# Tuning a nanobody against a Yersiniaceae nucleoside phosphorylase

The target is a pyrimidine/purine nucleoside phosphorylase from Yersiniaceae. The site is made mostly of beta strands and adjoining loops, with a mix of aromatic side chains, acidic groups and accessible backbone.

Target sequence: MLKVNEYFAGKVKSIGFDSSSIGLTSVGVMEEGEYTFSSAQPEEMTVITGALKVLLPGAPDWQVFMPSEKFFVPGHSEFNLLYAVI

Starting nanobody, 124 residues: DVQLVESGGGLVQPGGSLRLSCAYSGSDITVLSVDWYRQAPGKERELVAGIGFDMFGYADSTNYADSVKGRFTISRDSAKNTVYLQMNSLKPEDTAVYYCNARVSVRGFAEDYWGQGTQVTVSS

Backbone model:
Amino acid sequence: MLKVNEYFAGKVKSIGFDSSSIGLTSVGVMEEGEYTFSSAQPEEMTVITGALKVLLPGAPDWQVFMPSEKFFVPGHSEFNLLYAVI
Amino acid sequence: DVQLVESGGGLVQPGGSLRLSCAYSGSDITVLSVDWYRQAPGKERELVAGIGFDMFGYADSTNYADSVKGRFTISRDSAKNTVYLQMNSLKPEDTAVYYCNARVSVRGFAEDYWGQGTQVTVSS
């Protein structure tokens, strides 16, 4: 079953679904810009296009992730990111 | 222009129930979490219950102070932009002003906003 979410006045949209191969997951799109997101459950984020500059909970500095790269977000947390199209 | 409106407080007998509501509104806001705090006379404000919103389609997270576990339930209704605190089996020590605190992301930065408080009095 598809679940659609919209945030930041439509600048971020996601579709959640249950994949038979990887379980509960989602795909999101966002406009370029800065965002603060919240995550209740632990999750793995994979960059598909553009680049993400991410400040993870407890990290000493921002990290940049390029397409195909991934990072982990702990549950019950907030994180900051900047998305840019390259 | 973020607004938080608490409601549902009042006078209730021991063992009774109340449901508090925290309605949030504002243009271009995204709420990240909502916490309920309470403050009794002469005491510091303390966390009662919190709900963290999952923005990626998974279940929200909840947490409770030990003193209210099993009696209070926090929940949200996204369609109404409202968080509820269901308070059951109320005790005199639950008497306090209850405040909602919303952590809101506005233009990519998160800020805390507080409601005005609603009085809960548990007395026979």
């Amino acid at each position: 079953m598809l679940k659609v979410n919209e945030y930041f006045a439509g600048k971020v949209k996601s579709i959640g679904f249950d994949s038979s191969s990887i379980g509960l997951t989602s795909v999101g799109v966002m406009e370029e810009g800065e965002y603060t997101f919240s995550s209740a459950q632990p999750e793995e984020m994979t960059v598909i296009t553009g680049a993400l500059k991410v400040l993870l909970p407890g990290a000493p500095d921002w990290q940049v992730f390029m397409p195909s790269e991934k990072f982990f977000v702990p549950g019950h947390s907030e994180f900051n990111l900047l998305y840019a199209v390259i | 222009d973020v607004q938080l409106v608490e409601s549902g407080g009042g006078l209730v007998q021991p063992g009774g129930s109340l449901r508090l509501s925290c309605a949030y509104s504002g243009s271009d806001i995204t709420v990240l979490s909502v916490d309920w705090y309470r403050q009794a006379p002469g005491k510091e404000r303390e966390l009662v219950a919190g709900i963290g919103f999952d923005m990626f389609g998974y279940a929200d997270s909840t947490n409770y102070a030990d003193s209210v576990k099993g009696r209070f339930t926090i929940s949200r209704d996204s369609a109404k932009n409202t968080v509820y605190l269901q308070m059951n089996s109320l005790k005199p020590e639950d008497t306090a002003v209850y405040y909602c605190n919303a952590r809101v992301s506005v233009r990519g930065f998160a800020e805390d906003y507080w409601g005005q408080g609603t009085q809960v009095t548990v007395s026979s």

All structures and binding outcomes here are computed, not measured. Numbering runs sequentially along each chain rather than following an antibody scheme.

The nanobody starts with CDR2 making most of the contacts, supported by CDR1 and CDR3. Each candidate is built on the template, meaning the best design so far, and compared with it.

## The hydrophobic side chains of CDR2

The first candidate carries F56Y and scores below the starting design. Binder F56 sits against target F37, S39, E43, M45 and F79, a largely nonpolar patch. An added hydroxyl may be costly to bury there, but the model cannot place this candidate reliably, so that remains an inference.

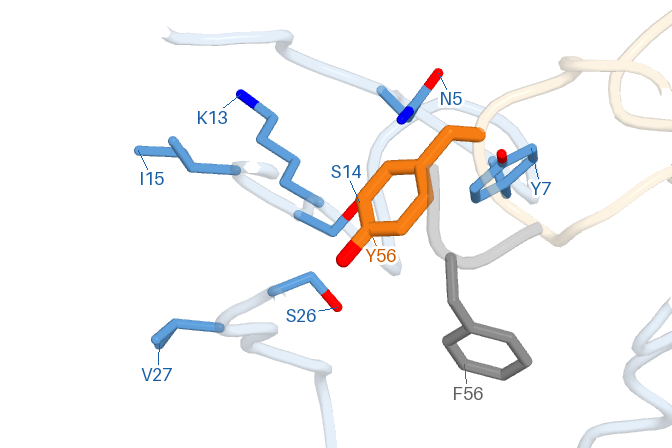
F56Y overlaid on the template's pose, with the old side chain in gray, the new one in orange and target residues, including Y7, S14 and S26, in blue. The close-ups each come from a single predicted structure, whose polar contacts are dashed; a bond that most other predictions lack is treated as absent in the text.

F53S together with Y58N is predicted to impair binding. In the template, binder F53 hydrogen-bonds through its backbone to target S38. Binder Y58 lies against target L24, T25, Q41 and E43 and bonds to the L24 backbone. Both rings give way to small polar groups, and with no dependable pose, neither substitution can be singled out.

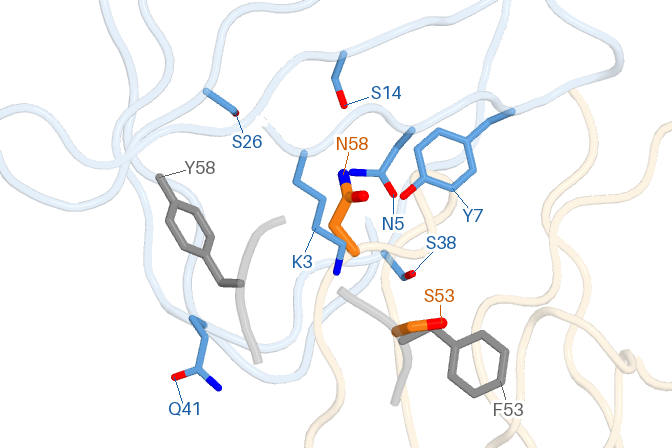
F53S and Y58N overlaid on the template's pose, near target Y7, S26, S38 and Q41.

Pairing F53T with M55S also gives a candidate that is less likely to bind, by the model. Binder M55 normally rests on target Y7, F8, F37 and S38. Serine could keep its backbone hydrogen bonds but hardly cover the same aromatic surface. The new arrangement is uncertain, and F53T may contribute too.

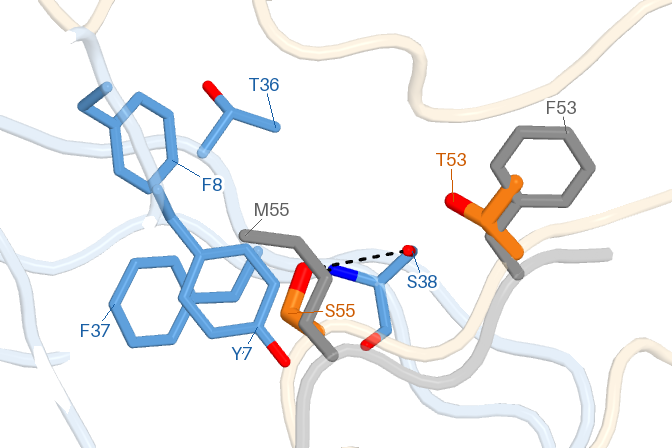
F53T and M55S with target Y7, F8, T36, F37 and S38.

## CDR1 and the flanks of CDR2

T30E with G52M is predicted to improve binding, and both enter the template. Binder E30 does what the threonine did, touching target Y7 and F8 and bonding to the F8 backbone. At binder position 52, glycine only grazes target A40, whereas methionine reaches S38, A40, H76 and S77. Filling that space is the likelier explanation, although neither substitution is tested alone.

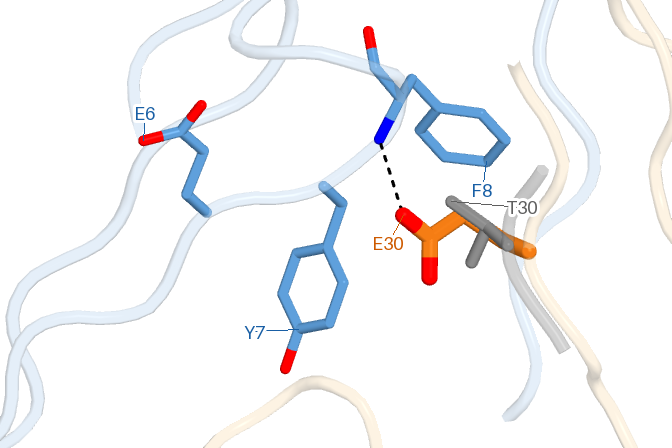
T30E beside target E6, Y7 and F8.

The combination of Y58L and S105N is inferior by the score. Leucine cannot make the hydrogen bond from binder Y58 to the target L24 backbone, and it lacks the flat ring. Asparagine puts a larger polar group where binder S105 meets target F8. No trustworthy pose emerges to show which matters more.

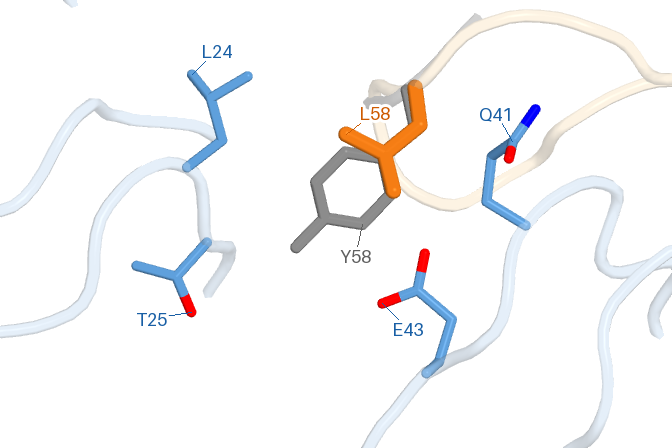
Y58L with target L24, T25, Q41 and E43.

## CDR3 along the target's strands

G108L is predicted to be advantageous and is carried forward. Binder G108 offers just a backbone hydrogen bond to target T36, while leucine reaches target E34, W62, N80 and L82. Binder S105 and the R107 backbone now bond to target T36, and S105 leaves target F8. Covering the nonpolar tryptophan and leucine while keeping T36 bonded plausibly explains the gain.

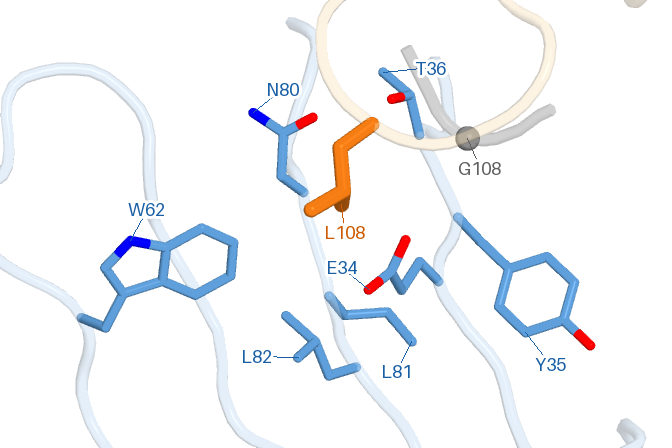
G108L among target E34, T36, W62, N80 and L82.

## Close packing in CDR2 and CDR3

A candidate with M52S and F56Y scores far below the template. Serine is probably too short to replace binder M52 against target H76 and S77, and tyrosine again brings a hydroxyl to the position facing target F37, M45 and F79. The drop exceeds that of F56Y on the starting design, suggesting that M52S adds a cost, though the pose is unresolved.

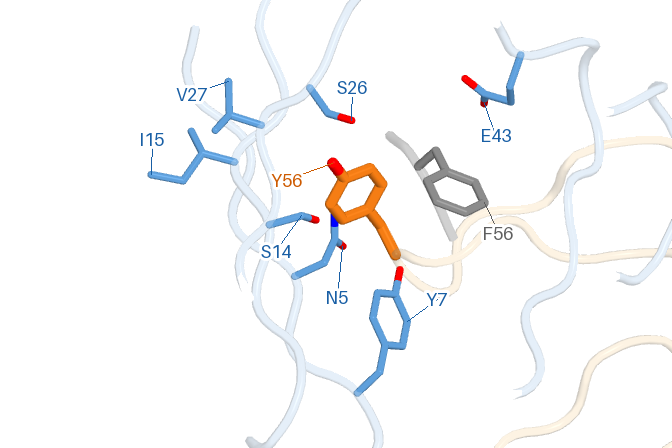
F56Y overlaid on the template's pose, near target Y7, S14, S26 and E43.

On its own, G57E is predicted to be severely damaging. Binder G57 scarcely reaches target N5, while glutamate hydrogen-bonds to it and lies against target G16 and S26. Elsewhere, binder L32 loses its backbone bond to target S38 as binder M55 gains one. These contacts do not explain so large a drop, though partly burying a charge with few partners might.

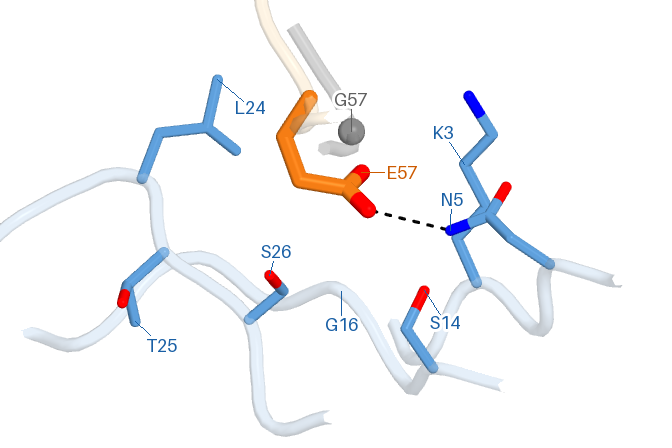
G57E with target N5, S14, G16 and S26.

With A110L, the nanobody is less likely to bind, by the model. Leucine presses against target T36 and E78, which alanine only brushes. However, binder L32 loses both its contact with target E78 and its backbone bond to target S38. The extra bulk may be displacing a useful neighbor, and the template keeps alanine.

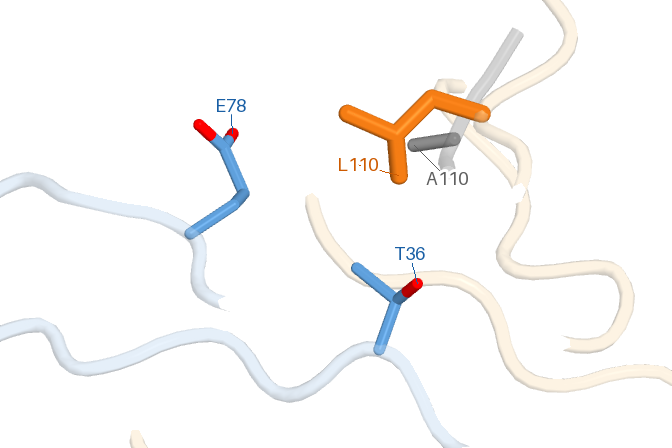
A110L next to target T36 and E78.

Combining G57E with Y58F is superior by the score, and this pair joins the template. Binder F58 gives up tyrosine's bond to the target L24 backbone but lies against target L24, T25, Q41 and E43. Binder E57 now hydrogen-bonds to target N5, Y7 and S14 and touches K3 and G16.

Only the hydroxyl at binder position 58 separates this candidate from G57E alone. Releasing that tether may let the loop settle where the carboxylate finds enough partners. Y58F is never tested alone, so how much E57 itself adds is unknown.

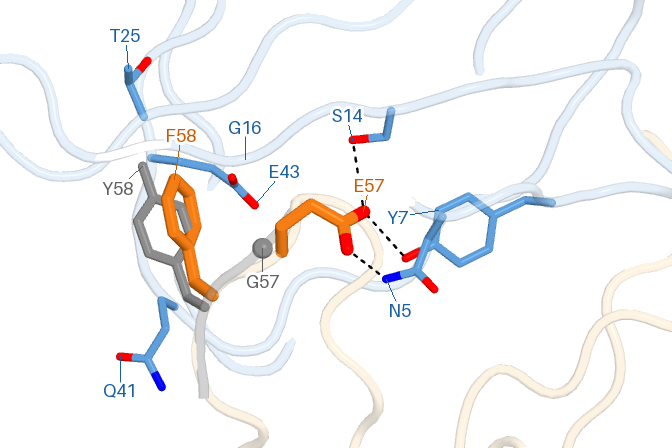
G57E and Y58F with target N5, Y7, S14, T25, Q41 and E43.

## Around target E78 and the segment from F37 to E43

R103G is predicted to impair binding sharply. Binder R103 forms a salt bridge with target E78, and glycine keeps no steady contact with the target at all. Binder E57 also loses its bond to target Y7. The missing charge pair is the simplest explanation, perhaps compounded by a more flexible CDR3.

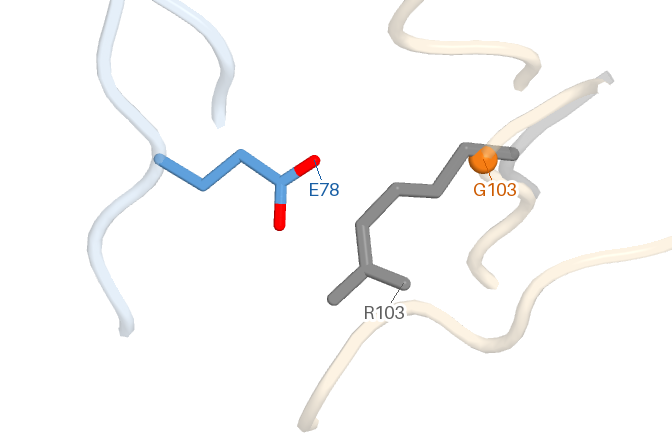
R103G opposite target E78.

The M52L candidate scores below the template. Leucine keeps methionine's contacts with target A40 and H76 but misses S38 and S77, and binder L32 loses its backbone bond to target S38. Both side chains are hydrophobic, so shape probably decides this: the unbranched methionine can stretch farther along the surface.

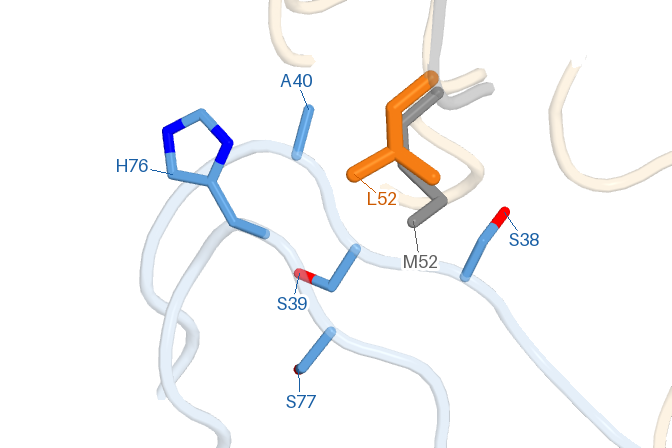
M52L with target S38, A40, H76 and S77.

L32Y plus D54R makes binding much less likely, by the model. In the template, binder L32 fits against target T36, F37, S38 and E78, and binder D54 bonds to the backbone of target A40 and Q41. Arginine might seem suited to nearby target E43, but its side chain cannot accept hydrogen bonds as aspartate does. Tyrosine may also be too bulky. Without a reliable pose, the two effects cannot be separated.

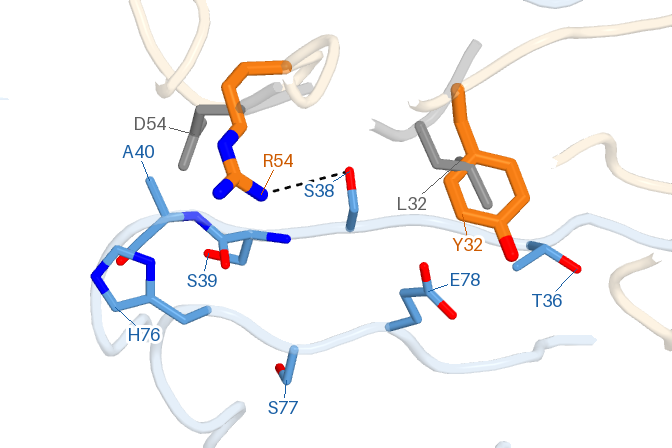
L32Y and D54R near target T36, S38, A40 and E78.

F56M is inferior by the score. Methionine still touches target E43 and M45 but loses F37, S39 and F79, along with the backbone bond to target S26. This patch appears to want a broad ring against its own aromatic residues, so hydrophobicity alone is probably insufficient.

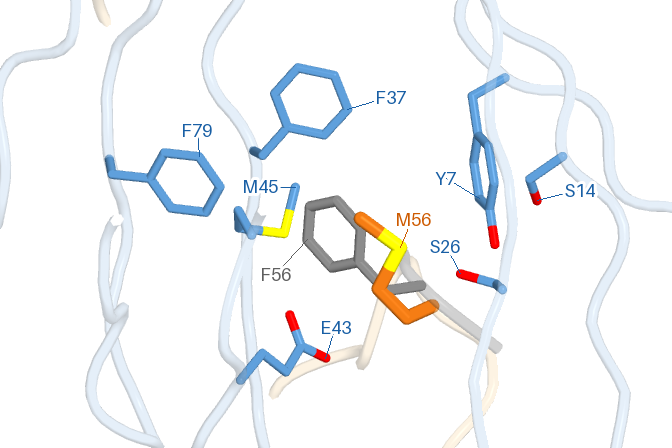
F56M among target S26, F37, E43, M45 and F79.

Introducing M52R with the reversion F58Y is predicted to be damaging. Binder R52 keeps the contacts with target A40, H76 and S77, and adds a hydrogen bond to target S38 and a salt bridge to target E78. Binder Y58 loses target T25 without recovering its old bond to L24. An unsatisfied hydroxyl or the cost of stripping water from arginine could outweigh the new bonds.

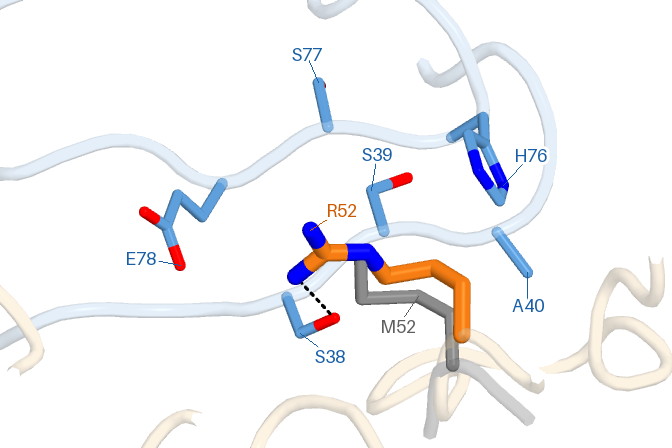
M52R with target S38, A40, H76, S77 and E78.

R103F scores far below the template. The ring still touches target E78, but it cannot form arginine's salt bridge. Since both glycine and a bulky aromatic fare badly at binder position 103, positive charge seems to matter more than filling the space.

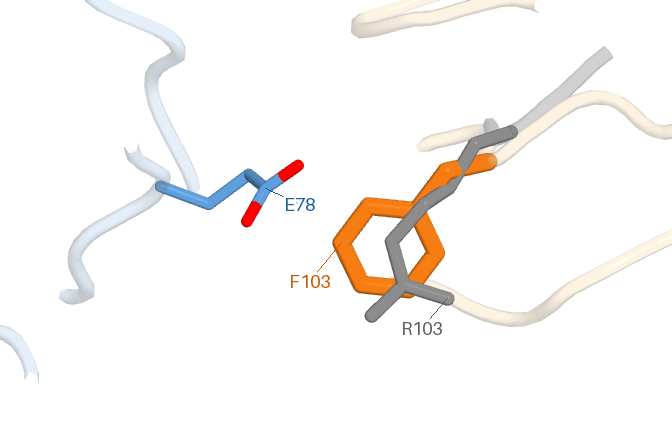
R103F opposite target E78.

## Along target T36 to Q41

F53Y is predicted to improve binding and becomes part of the template. Either residue makes the same backbone bond to target S38, and the hydroxyl has no evident target partner. Farther away, binder S105 regains its bond to target T36 and binder L108 meets target N80, while some CDR1 and M52 contacts lapse. The local contacts do not explain the gain, which may be indirect.

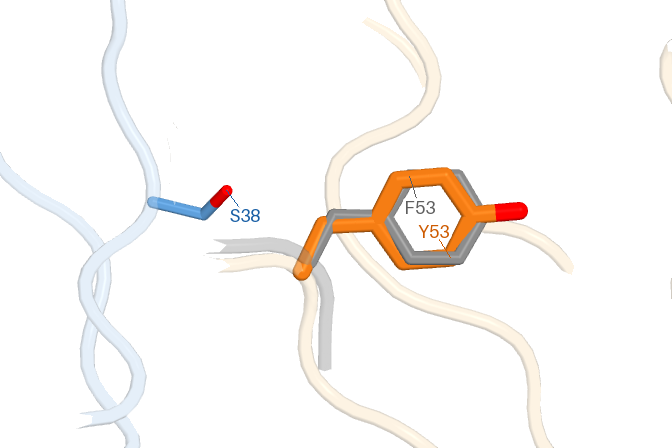
F53Y beside target S38.

The S105T candidate scores above that template and replaces it. Threonine keeps serine's hydrogen bond and contact with target T36 and also reaches target F8. Its extra methyl group plausibly adds nonpolar contact without sacrificing the hydroxyl, even though some packing is lost elsewhere, including binder L32 against target T36.

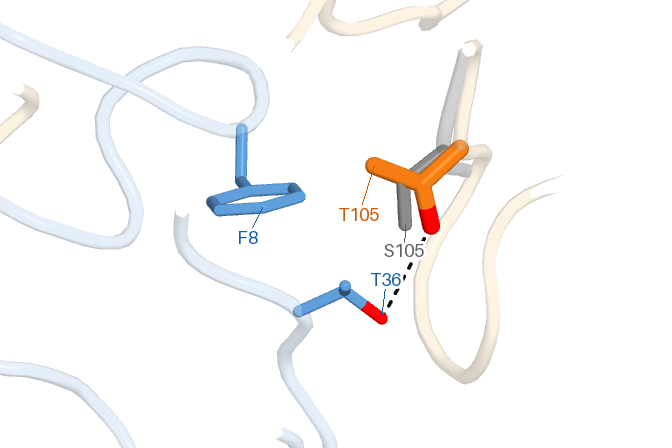
S105T with target F8 and T36.

D54F is predicted to be strongly damaging. Phenylalanine lies against target S39 and A40 and makes a backbone bond to target Y7, but aspartate's bonds to the target A40 and Q41 backbone disappear. Binder M55 loses its backbone pairing with target S38, and binder E57 ends up near the like charge of target E43. This suggests that D54 holds CDR2 in register, and the template keeps it.

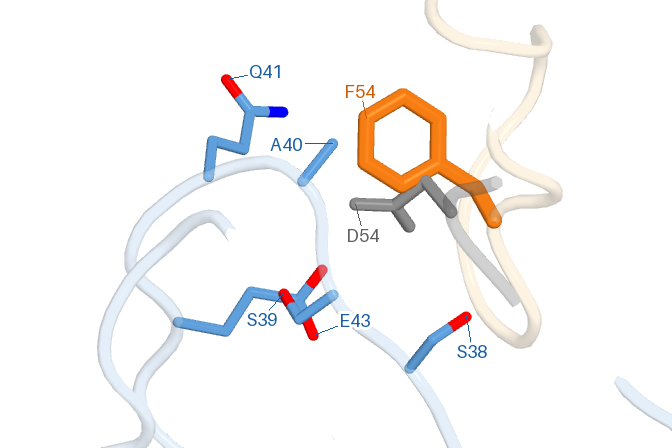
D54F with target S38, S39, A40, Q41 and E43.

## The whole interface

The best design overall is the S105T candidate, which carries T30E, G52M, F53Y, G57E, Y58F, S105T and G108L. It scores far above the starting nanobody, and its interface is predicted with confidence.

Final sequence: DVQLVESGGGLVQPGGSLRLSCAYSGSDIEVLSVDWYRQAPGKERELVAGIMYDMFEFADSTNYADSVKGRFTISRDSAKNTVYLQMNSLKPEDTAVYYCNARVTVRLFAEDYWGQGTQVTVSS

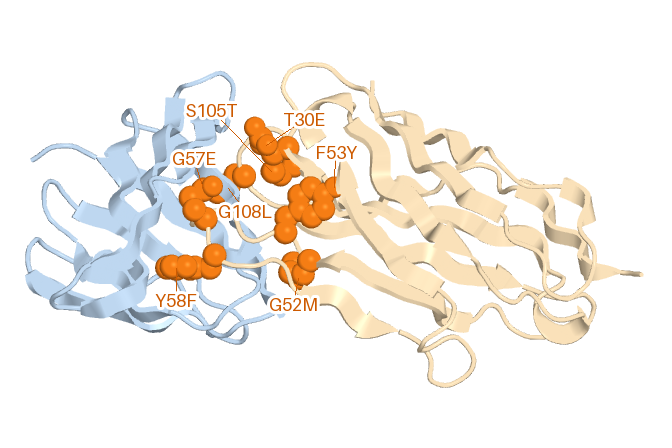
The final complex, with the target in pale blue, the binder in pale orange and the side chains that differ from the start as orange spheres.

The predictions favor an interface centered on CDR2. Binder position 56 suits a plain phenyl ring against target F37, M45 and F79, and position 52 a long, flexible, nonpolar chain across target A40, H76 and S77. Binder M55 covers target Y7 and F8, while tyrosine is preferred at binder position 53 for unclear reasons. In CDR3, the model favors leucine at 108 against target W62 and L82, and threonine at 105 between target F8 and T36.

The favored polar anchors are binder D54, bonded to the target A40 and Q41 backbone despite the nearby acid, and binder R103, paired with target E78. Binder E57 is favored only alongside F58, where it reaches target N5, Y7 and S14. Binder E30 preserves the CDR1 contact with target Y7 and F8, with no demonstrated benefit of its own.

On the binder, the predictions argue against replacing either anchor, adding a hydroxyl or removing the ring at 56, shortening 52, or putting leucine at 110. Candidates lacking a ring at 58 also score lower, though always with a second substitution present. New contacts alone do not guarantee better predicted binding, so check what each substitution does to its neighbors.